User: The target is a bacterial polymerase nucleotidyl transferase domain-containing protein: MDKKEILEAISRQKLYLHEKYHVKNIGVFGSVARDEQTENSDVDVLVEFESPIGFFEFVRMEDFLSGILRKKVDLVSRKALKSAMKDDVLKETIYV

The starting binder is a nanobody: QVQLVESGGGLVQSGDSLRLSCTASGRISEILVAGWYRQAPGKRRELVADIFRETDASYADSVKGRFTISRDNTKDTVYLQMNSLKPEDTAVYYCNALYEKDLEWYWGKGTQVTVSS

The two are predicted to dock like this:
Amino acid sequence: MDKKEILEAISRQKLYLHEKYHVKNIGVFGSVARDEQTENSDVDVLVEFESPIGFFEFVRMEDFLSGILRKKVDLVSRKALKSAMKDDVLKETIYV
Amino acid sequence: QVQLVESGGGLVQSGDSLRLSCTASGRISEILVAGWYRQAPGKRRELVADIFRETDASYADSVKGRFTISRDNTKDTVYLQMNSLKPEDTAVYYCNALYEKDLEWYWGKGTQVTVSS
């Protein structure tokens, strides 16, 4: 999958992500966002929630996205971004 | 084109059980997520239960402990076993499924469940 295909695949799932996981915003950052991904690159996904979700729900959402993309997804909550990385991640994130 | 057909709805009394079936025209072994939703008159549609892949089931708090979602790949059918039904469970119940192959969601037409007190 290229960047466009990854973004489209996530976009098709936005209603489910909102209804089940309370997702407000979701986007891609890291190597995929910079067009630097290799065949085996992980997909870095940034997510923002309307309301908190539990740890098990977060892990399940990560597994769901990995299933959709057929790649390992590293799911990162915006609230959990460390200040040292925050500006760079937010600047490069492509939202769906 | 995949079609999903719900069955097993009806009118029952409080405390009764019902089993809803959702039969797919395609193979459910290729389903990533299957789910049951319900919508009562004047209310938003709500997710009741879903099952991720074969065995990873999840439930709304309002039905936890009373409802069970399951799959039977040999019959290409997803079930919702509903025990200890309450008048609050009265709704149209819809199944849906996400097929891994095309990443498309498919919906049934719904089946009515009415629980009298």

Where do they meet?

Model: Every structure and outcome here is computed, and none has been measured. Numbering runs sequentially along each chain, without an antibody scheme.

The site is mostly helical. The target's Tyr16, Phe64, Gly67 and Ile68 offer a largely nonpolar surface, met by the binder's Leu32, Val33, Phe52, Leu98, Leu103 and Trp105. Charges surround it: binder Asp50 pairs with target Lys20 and Arg60, binder Asp56 with Arg60, and binder Glu104 with target Arg12.

User: Up, down or flat: binding after the nanobody edits Arg53→Gln + Ala57→Gly?

Model: Sharply down, in the prediction. In CDR2, Arg53 only grazes target Gly67, and Ala57 target Arg60. The variant has no reliable pose, and such faint contacts don't explain why. Glycine may loosen the loop.

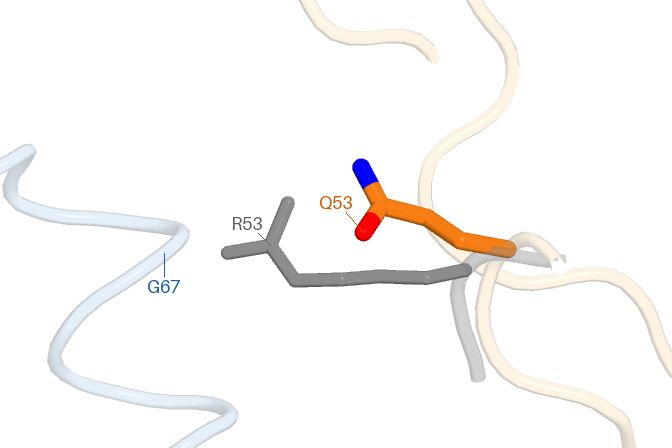
Arg53→Gln is overlaid on the earlier pose near target Gly67, with the old side chain gray, the new one orange and the target blue. Only one of the repeated predictions is pictured each time, with dashes for its possible hydrogen bonds; the text follows the consensus of the predictions, so the two can differ.

User: Does Arg53→Asn + Ala57→Trp + Leu103→Met hurt binding?

Model: Yes, predicted binding suffers badly. Methionine keeps leucine's contact with target Ile68, while Asn53 and Trp57 find no lasting partner. The framework gains contact with target Glu19, but binder Leu32 and Val33 both leave target Phe64, which may be the cost.

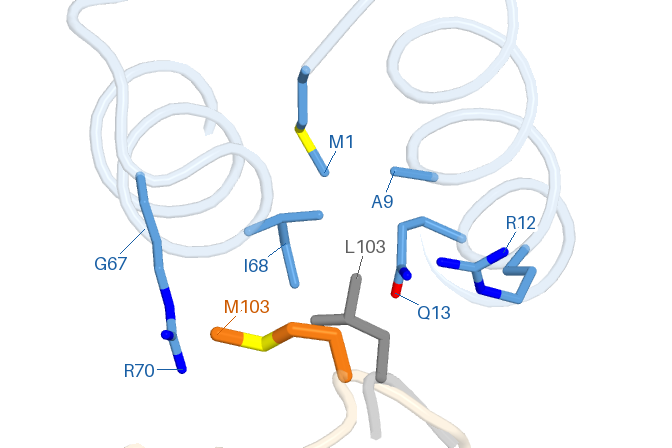
Leu103→Met is shown among target residues including Arg12, Gln13 and Ile68.

User: Would Phe52→Tyr + Glu100→Gln + Asp102→Thr mature affinity?

Model: No, predicted affinity stays about flat, so the starting design is kept. Tyr52 retains the ring's packing against target Asp63 and Phe64 and adds hydrogen bonds to Asp63. Position 100 trades a backbone hydrogen bond to target Arg70 for packing there and a bond to target Gly67's backbone. Position 102 keeps its backbone bond to target Arg12. Extra hydrogen bonds need not pay, since polar groups must shed water to form them.

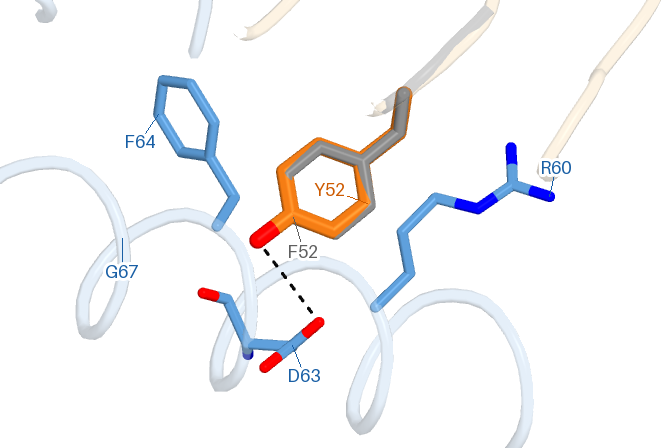
Phe52→Tyr is shown with target Arg60, Asp63, Phe64 and Gly67.

User: Would Phe52→Tyr + Ser58→His + Glu104→Gln bind better or worse than the best design so far?

Model: Far worse, as modelled, with no dependable placement. Ser58's hydrogen bonds to target Lys20 and Arg60 are at stake, as is Glu104's salt bridge to target Arg12. Since the previous variant tolerates Tyr52, crowding by histidine is one plausible cause.

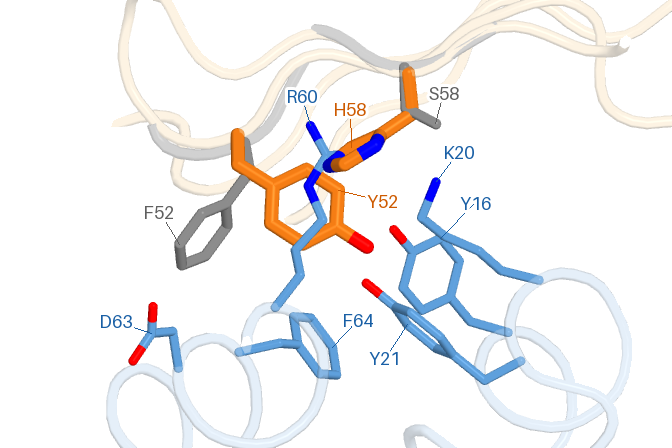
Phe52→Tyr + Ser58→His is overlaid on the earlier pose near target Lys20, Arg60 and Phe64.

User: Is binding up, down or flat after Asp50→Asn + Leu98→Val + Asp102→Asn?

Model: Predicted binding is far down, and the pose is uncertain. Asn50 lacks the charge that pairs with target Lys20 and Arg60, and Val98 shortens a side chain resting on target Gln13 and Phe64. Either could matter more than Asp102, which bonds to target Arg12 through its backbone.

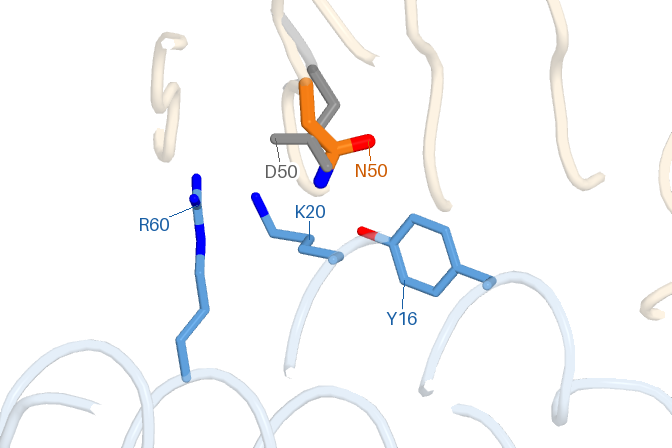
Asp50→Asn is overlaid on the earlier pose beside target Tyr16, Lys20 and Arg60.

User: Does Leu32→Trp + Glu104→Leu hurt binding?

Model: No, it is predicted to help, and both edits carry forward. In CDR1, Trp32 covers target Gly67 and Ile68, though without leucine's contact with Phe64. A broad ring plausibly suits the exposed helix surface at a glycine. In CDR3, Leu104 packs against target Arg12 in place of the salt bridge.

Framework Tyr37 gains target Leu15 and Glu19, and Leu47's backbone bonds to Glu19, while binder Val33 leaves Phe64 and Phe52 disengages. Neither edit can be credited alone.

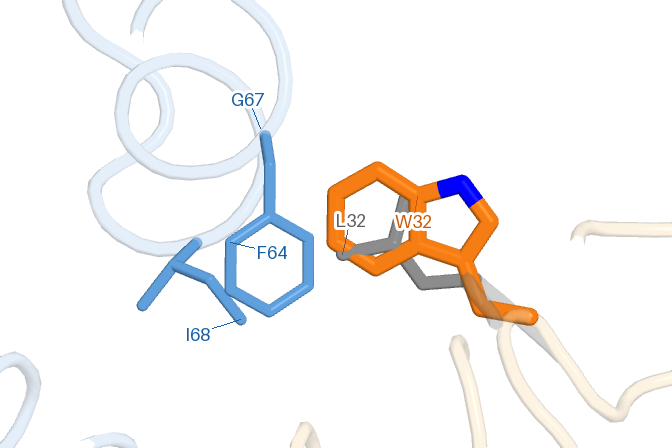
Leu32→Trp is shown with target Phe64, Gly67 and Ile68.

User: Would Asp50→Pro + Ser58→Tyr + Leu98→Ile count as affinity maturation?

Model: No, it severely erodes predicted affinity, leaving no trustworthy pose. Proline cannot replace Asp50's hydrogen bond to target Tyr16 or its salt bridge to Lys20, and may distort the strand. Tyr58 adds bulk near that lysine, and Ile98 reshapes a side chain that meets target Phe64.

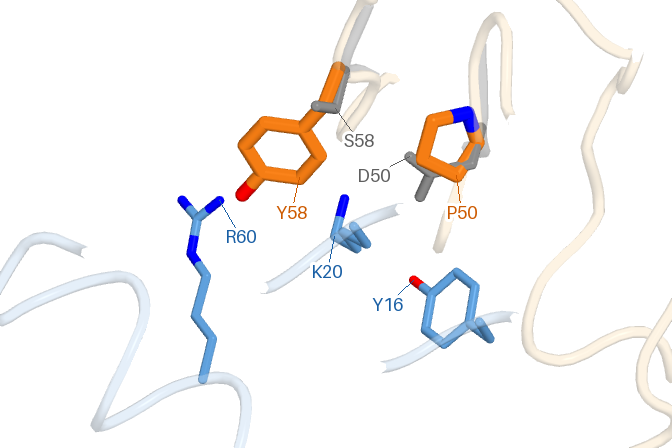
Asp50→Pro + Ser58→Tyr is overlaid on the earlier pose near target Tyr16, Lys20 and Arg60.

User: Would Phe52→Tyr + Arg53→Gly + Ala57→Pro bind better or worse?

Model: Better, by prediction, and it becomes the best design so far. None of these CDR2 positions holds a steady contact beforehand. Now Tyr52 lies against target Arg60, a common pairing for an aromatic ring, although binder Glu100 loses its backbone bond to target Arg70. Gly53 and Pro57 stay off the target, so any contribution may come through loop shape.

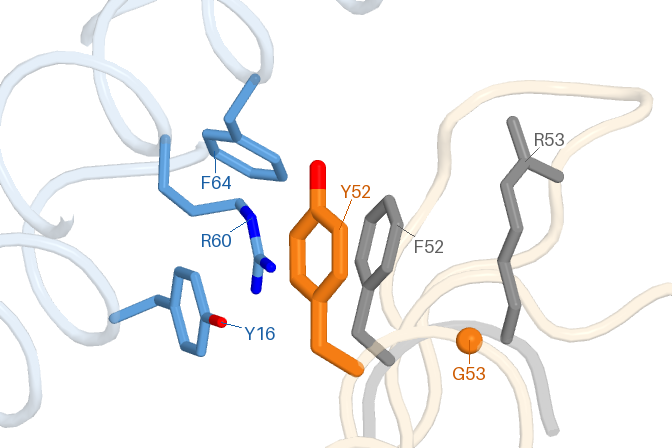
Phe52→Tyr + Arg53→Gly is shown with target Tyr16, Arg60 and Phe64.

User: Up, down or flat after Tyr52→Lys + Ser58→Ala + Trp105→Arg?

Model: Steeply down in the prediction, with no settled pose. Tyr52's ring against target Arg60 is gone, as is Trp105, which packs against target Tyr16 and hydrogen-bonds to Gln13. Both replacements are positive, probably unwelcome at this basic site. Ser58 only brushes target Lys20 beforehand.

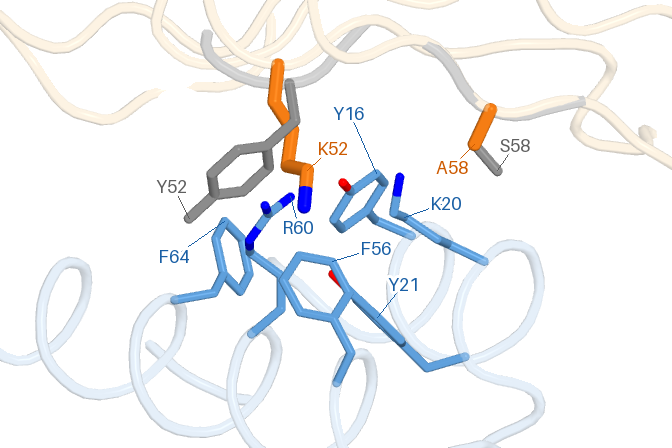
Tyr52→Lys + Ser58→Ala is overlaid on the earlier pose near target Tyr16, Lys20 and Arg60.

User: Does Trp32→Ile + Lys101→Ser + Asp102→Thr hurt binding?

Model: Yes, modelled binding falls heavily, and the pose shifts. In the best design so far, Trp32 spans target Phe64, Gly67 and Ile68; isoleucine holds none of them. Lys101 and Asp102 have little contact to lose, so the missing ring is the likeliest cause.

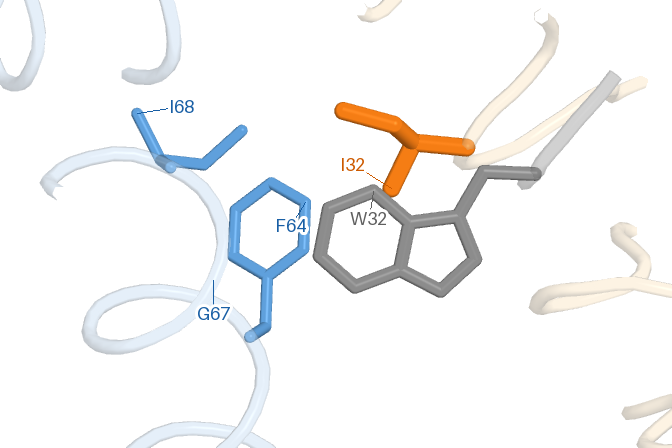
Trp32→Ile is shown with target Phe64, Gly67 and Ile68.

User: Is Val33→Phe + Asp56→Leu + Leu98→Tyr an affinity-maturing change?

Model: No, expected affinity drops greatly, and no reliable pose emerges. Val33 already fits against target Tyr16, and Leu98 against target Phe64 and Ile68, so larger rings may overfill the space. Leu56 also forfeits the salt bridge to target Arg60.

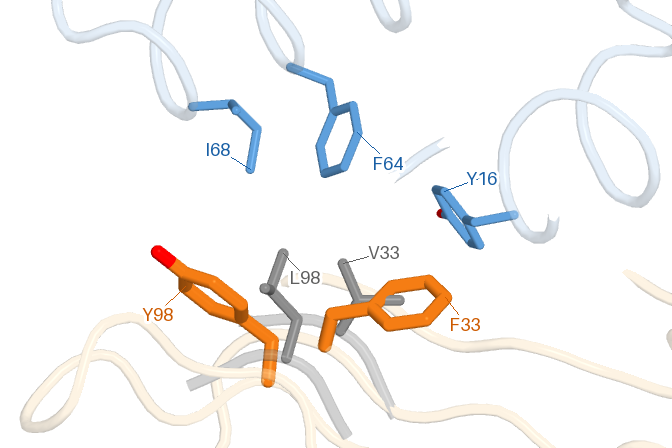
Leu98→Tyr + Val33→Phe is overlaid on the earlier pose beside target Tyr16, Phe64 and Ile68.

User: Would Trp32→His + Tyr52→Glu + Asp56→Gln bind better or worse?

Model: Much worse, as computed. His32 keeps target Phe64 but loses Gly67 and Ile68. At target Arg60, Glu52 replaces ring packing with a salt bridge, while position 56 goes from salt bridge to hydrogen bond. Binder Glu100 also regains its backbone bond to target Arg70. These polar gains apparently cannot offset the losses.

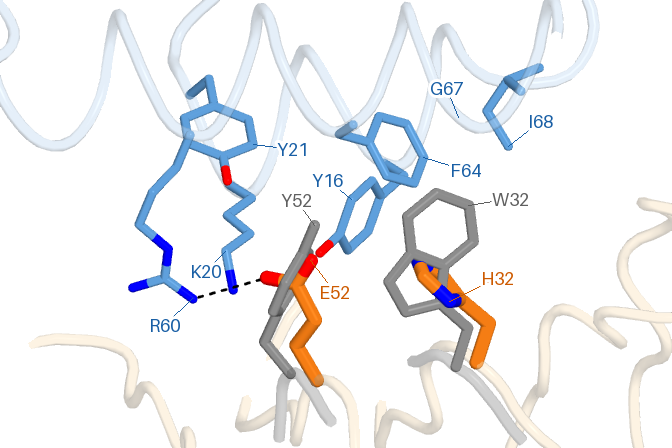
Trp32→His + Tyr52→Glu is shown with target residues including Arg60, Phe64, Gly67 and Ile68.

User: Does binding go up, go down or stay flat with Ser58→Glu + Trp105→Val?

Model: It is predicted to go far down, with the binder's placement unresolved. Glutamate could in principle pair with target Lys20, which Ser58 just reaches. Valine, however, can neither hydrogen-bond to target Gln13 nor cover Tyr16 as tryptophan does, a likely source of the loss.

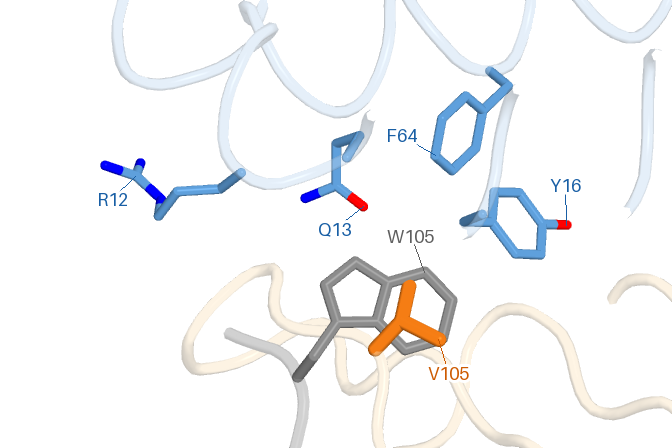
Trp105→Val is shown with target Arg12, Gln13, Tyr16 and Phe64.

User: Does Trp32→Ile + Tyr52→Phe + Gly53→Arg hurt binding?

Model: Yes, greatly, in the prediction. Ile32 loses the target patch around Gly67, Phe52 loses target Arg60, and position 53 still has no partner. Binder Trp105 gains a hydrogen bond to target Arg12's backbone, seemingly too little to compensate.

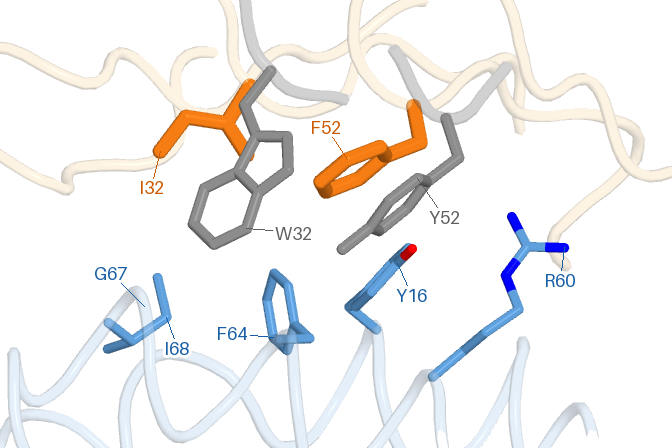
Trp32→Ile + Tyr52→Phe is shown with target residues including Arg60, Phe64 and Gly67.

User: Would Trp32→Ile + Tyr52→Phe + Glu100→Gln mature affinity?

Model: No, predicted affinity erodes sharply. Ile32 merely skims target Phe64 and Ile68. Phe52 moves from target Arg60 to Asp63 and Phe64, Gln100 settles against target Arg70, and some framework contacts with target Leu15 and Glu19 lapse. Losing tryptophan's coverage again looks costly, though that edit never comes alone.

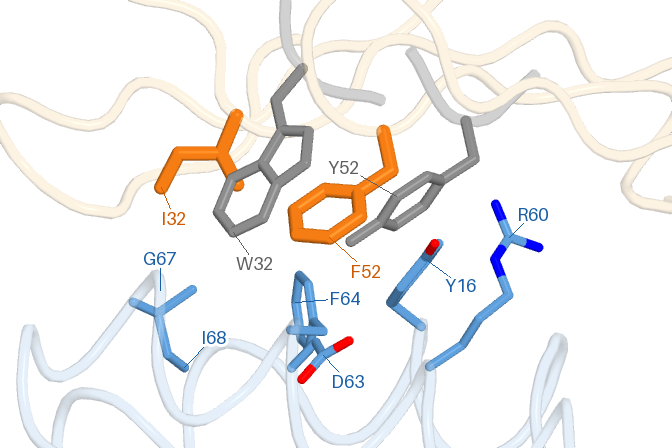
Trp32→Ile + Tyr52→Phe is shown with target residues including Arg60, Asp63, Phe64 and Ile68.

User: Would Trp32→Ile + Tyr52→Pro + Pro57→Lys bind better or worse than the best design so far?

Model: Far worse, as modelled, with no credible pose. It removes the rings lying on the target's Gly67 patch and Arg60. Pro57 has no steady contact, but relocating a proline may also reshape CDR2.

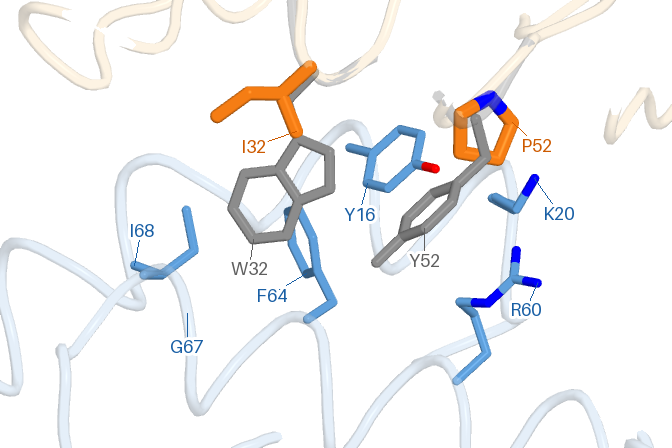
Trp32→Ile + Tyr52→Pro is overlaid on the earlier pose near target Arg60, Phe64, Gly67 and Ile68.

User: Up, down or flat: binding after Asp56→His + Lys101→Thr + Leu103→Gly?

Model: Predicted binding is down by a wide margin, and the pose is unclear. His56 gives up the negative charge facing target Arg60, and Gly103 has no side chain to lay on target Ile68. Both seem more consequential than Lys101's glancing contact with target Arg70.

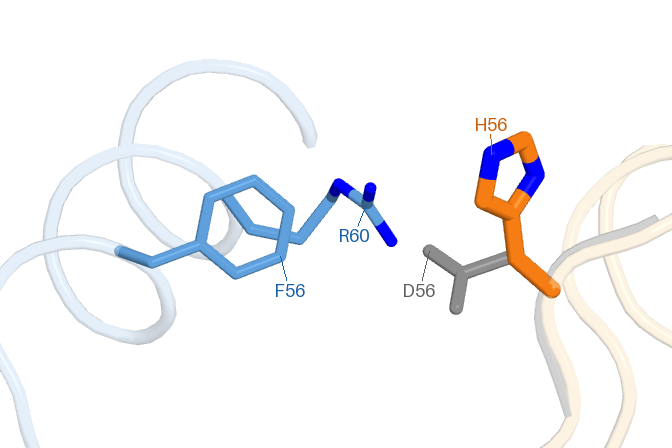
Asp56→His is overlaid on the earlier pose beside target Phe56 and Arg60.

User: Does Ile28→Thr + Glu100→Gln + Lys101→Ser hurt binding?

Model: No, it improves predicted binding, and all three edits are kept. Position 28 in CDR1 stays off the target, while positions 100 and 101 in CDR3 only graze target Arg70, before and after. The contacts don't explain this gain.

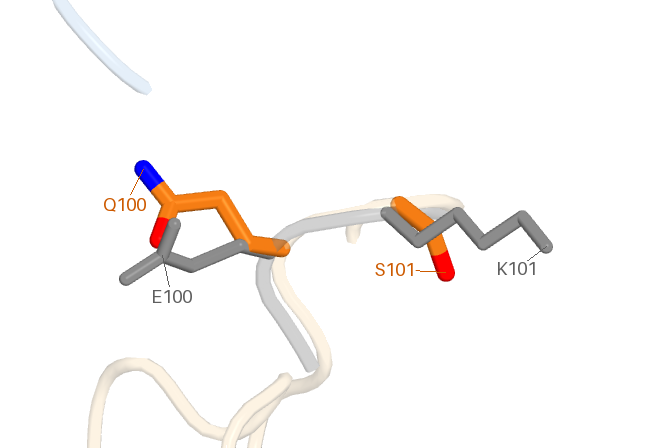
Glu100→Gln + Lys101→Ser is shown with no target residue close enough to draw.

User: Would Trp32→Arg + Asp50→Asn count as affinity maturation?

Model: No, computed affinity falls steeply, with no dependable pose. Arginine brings charge to where tryptophan covers the target's nonpolar Phe64, Gly67 and Ile68, and Asn50 cannot form the salt bridge to target Lys20. Either could be responsible.

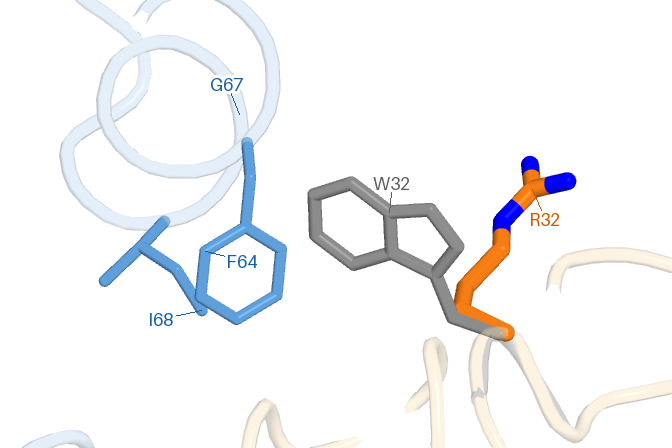
Trp32→Arg is overlaid on the earlier pose beside target Phe64, Gly67 and Ile68.

User: Which design is best overall?

Model: The one combining Leu32→Trp + Glu104→Leu, Phe52→Tyr + Arg53→Gly + Ala57→Pro, and Ile28→Thr + Glu100→Gln + Lys101→Ser. It is predicted to bind far better than the start, with a confidently modelled interface: QVQLVESGGGLVQSGDSLRLSCTASGRTSEIWVAGWYRQAPGKRRELVADIYGETDPSYADSVKGRFTISRDNTKDTVYLQMNSLKPEDTAVYYCNALYQSDLLWYWGKGTQVTVSS

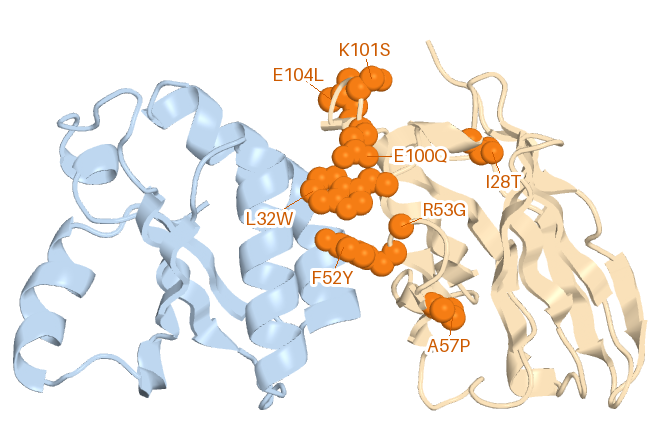
The whole final complex has the target in pale blue, the binder in pale orange and side chains that differ from the start as orange spheres.

User: What does this target want from a binder?

Model: The predictions favor broad nonpolar packing flanked by well-placed acids, though the grouped edits make each position's role an inference.

They favor large rings on the binder: Trp32 over target Phe64, Gly67 and Ile68, Trp105 at target Tyr16 and Gln13, and Tyr52 against target Arg60. Aliphatic Val33, Leu98 and Leu103 fill in around them, and Leu104 lies along target Arg12. Binder Asp50 meets target Tyr16 and Lys20, and Asp56 pairs with Arg60. Framework Tyr37, Leu47 and Trp107 extend the interface over target Leu15, Glu19 and Lys20.

They disfavor variants that replace Trp32 or Trp105, remove the charge at 50 or 56, change Ser58, put rings at 33 and 98, or swap contacting rings for positive side chains.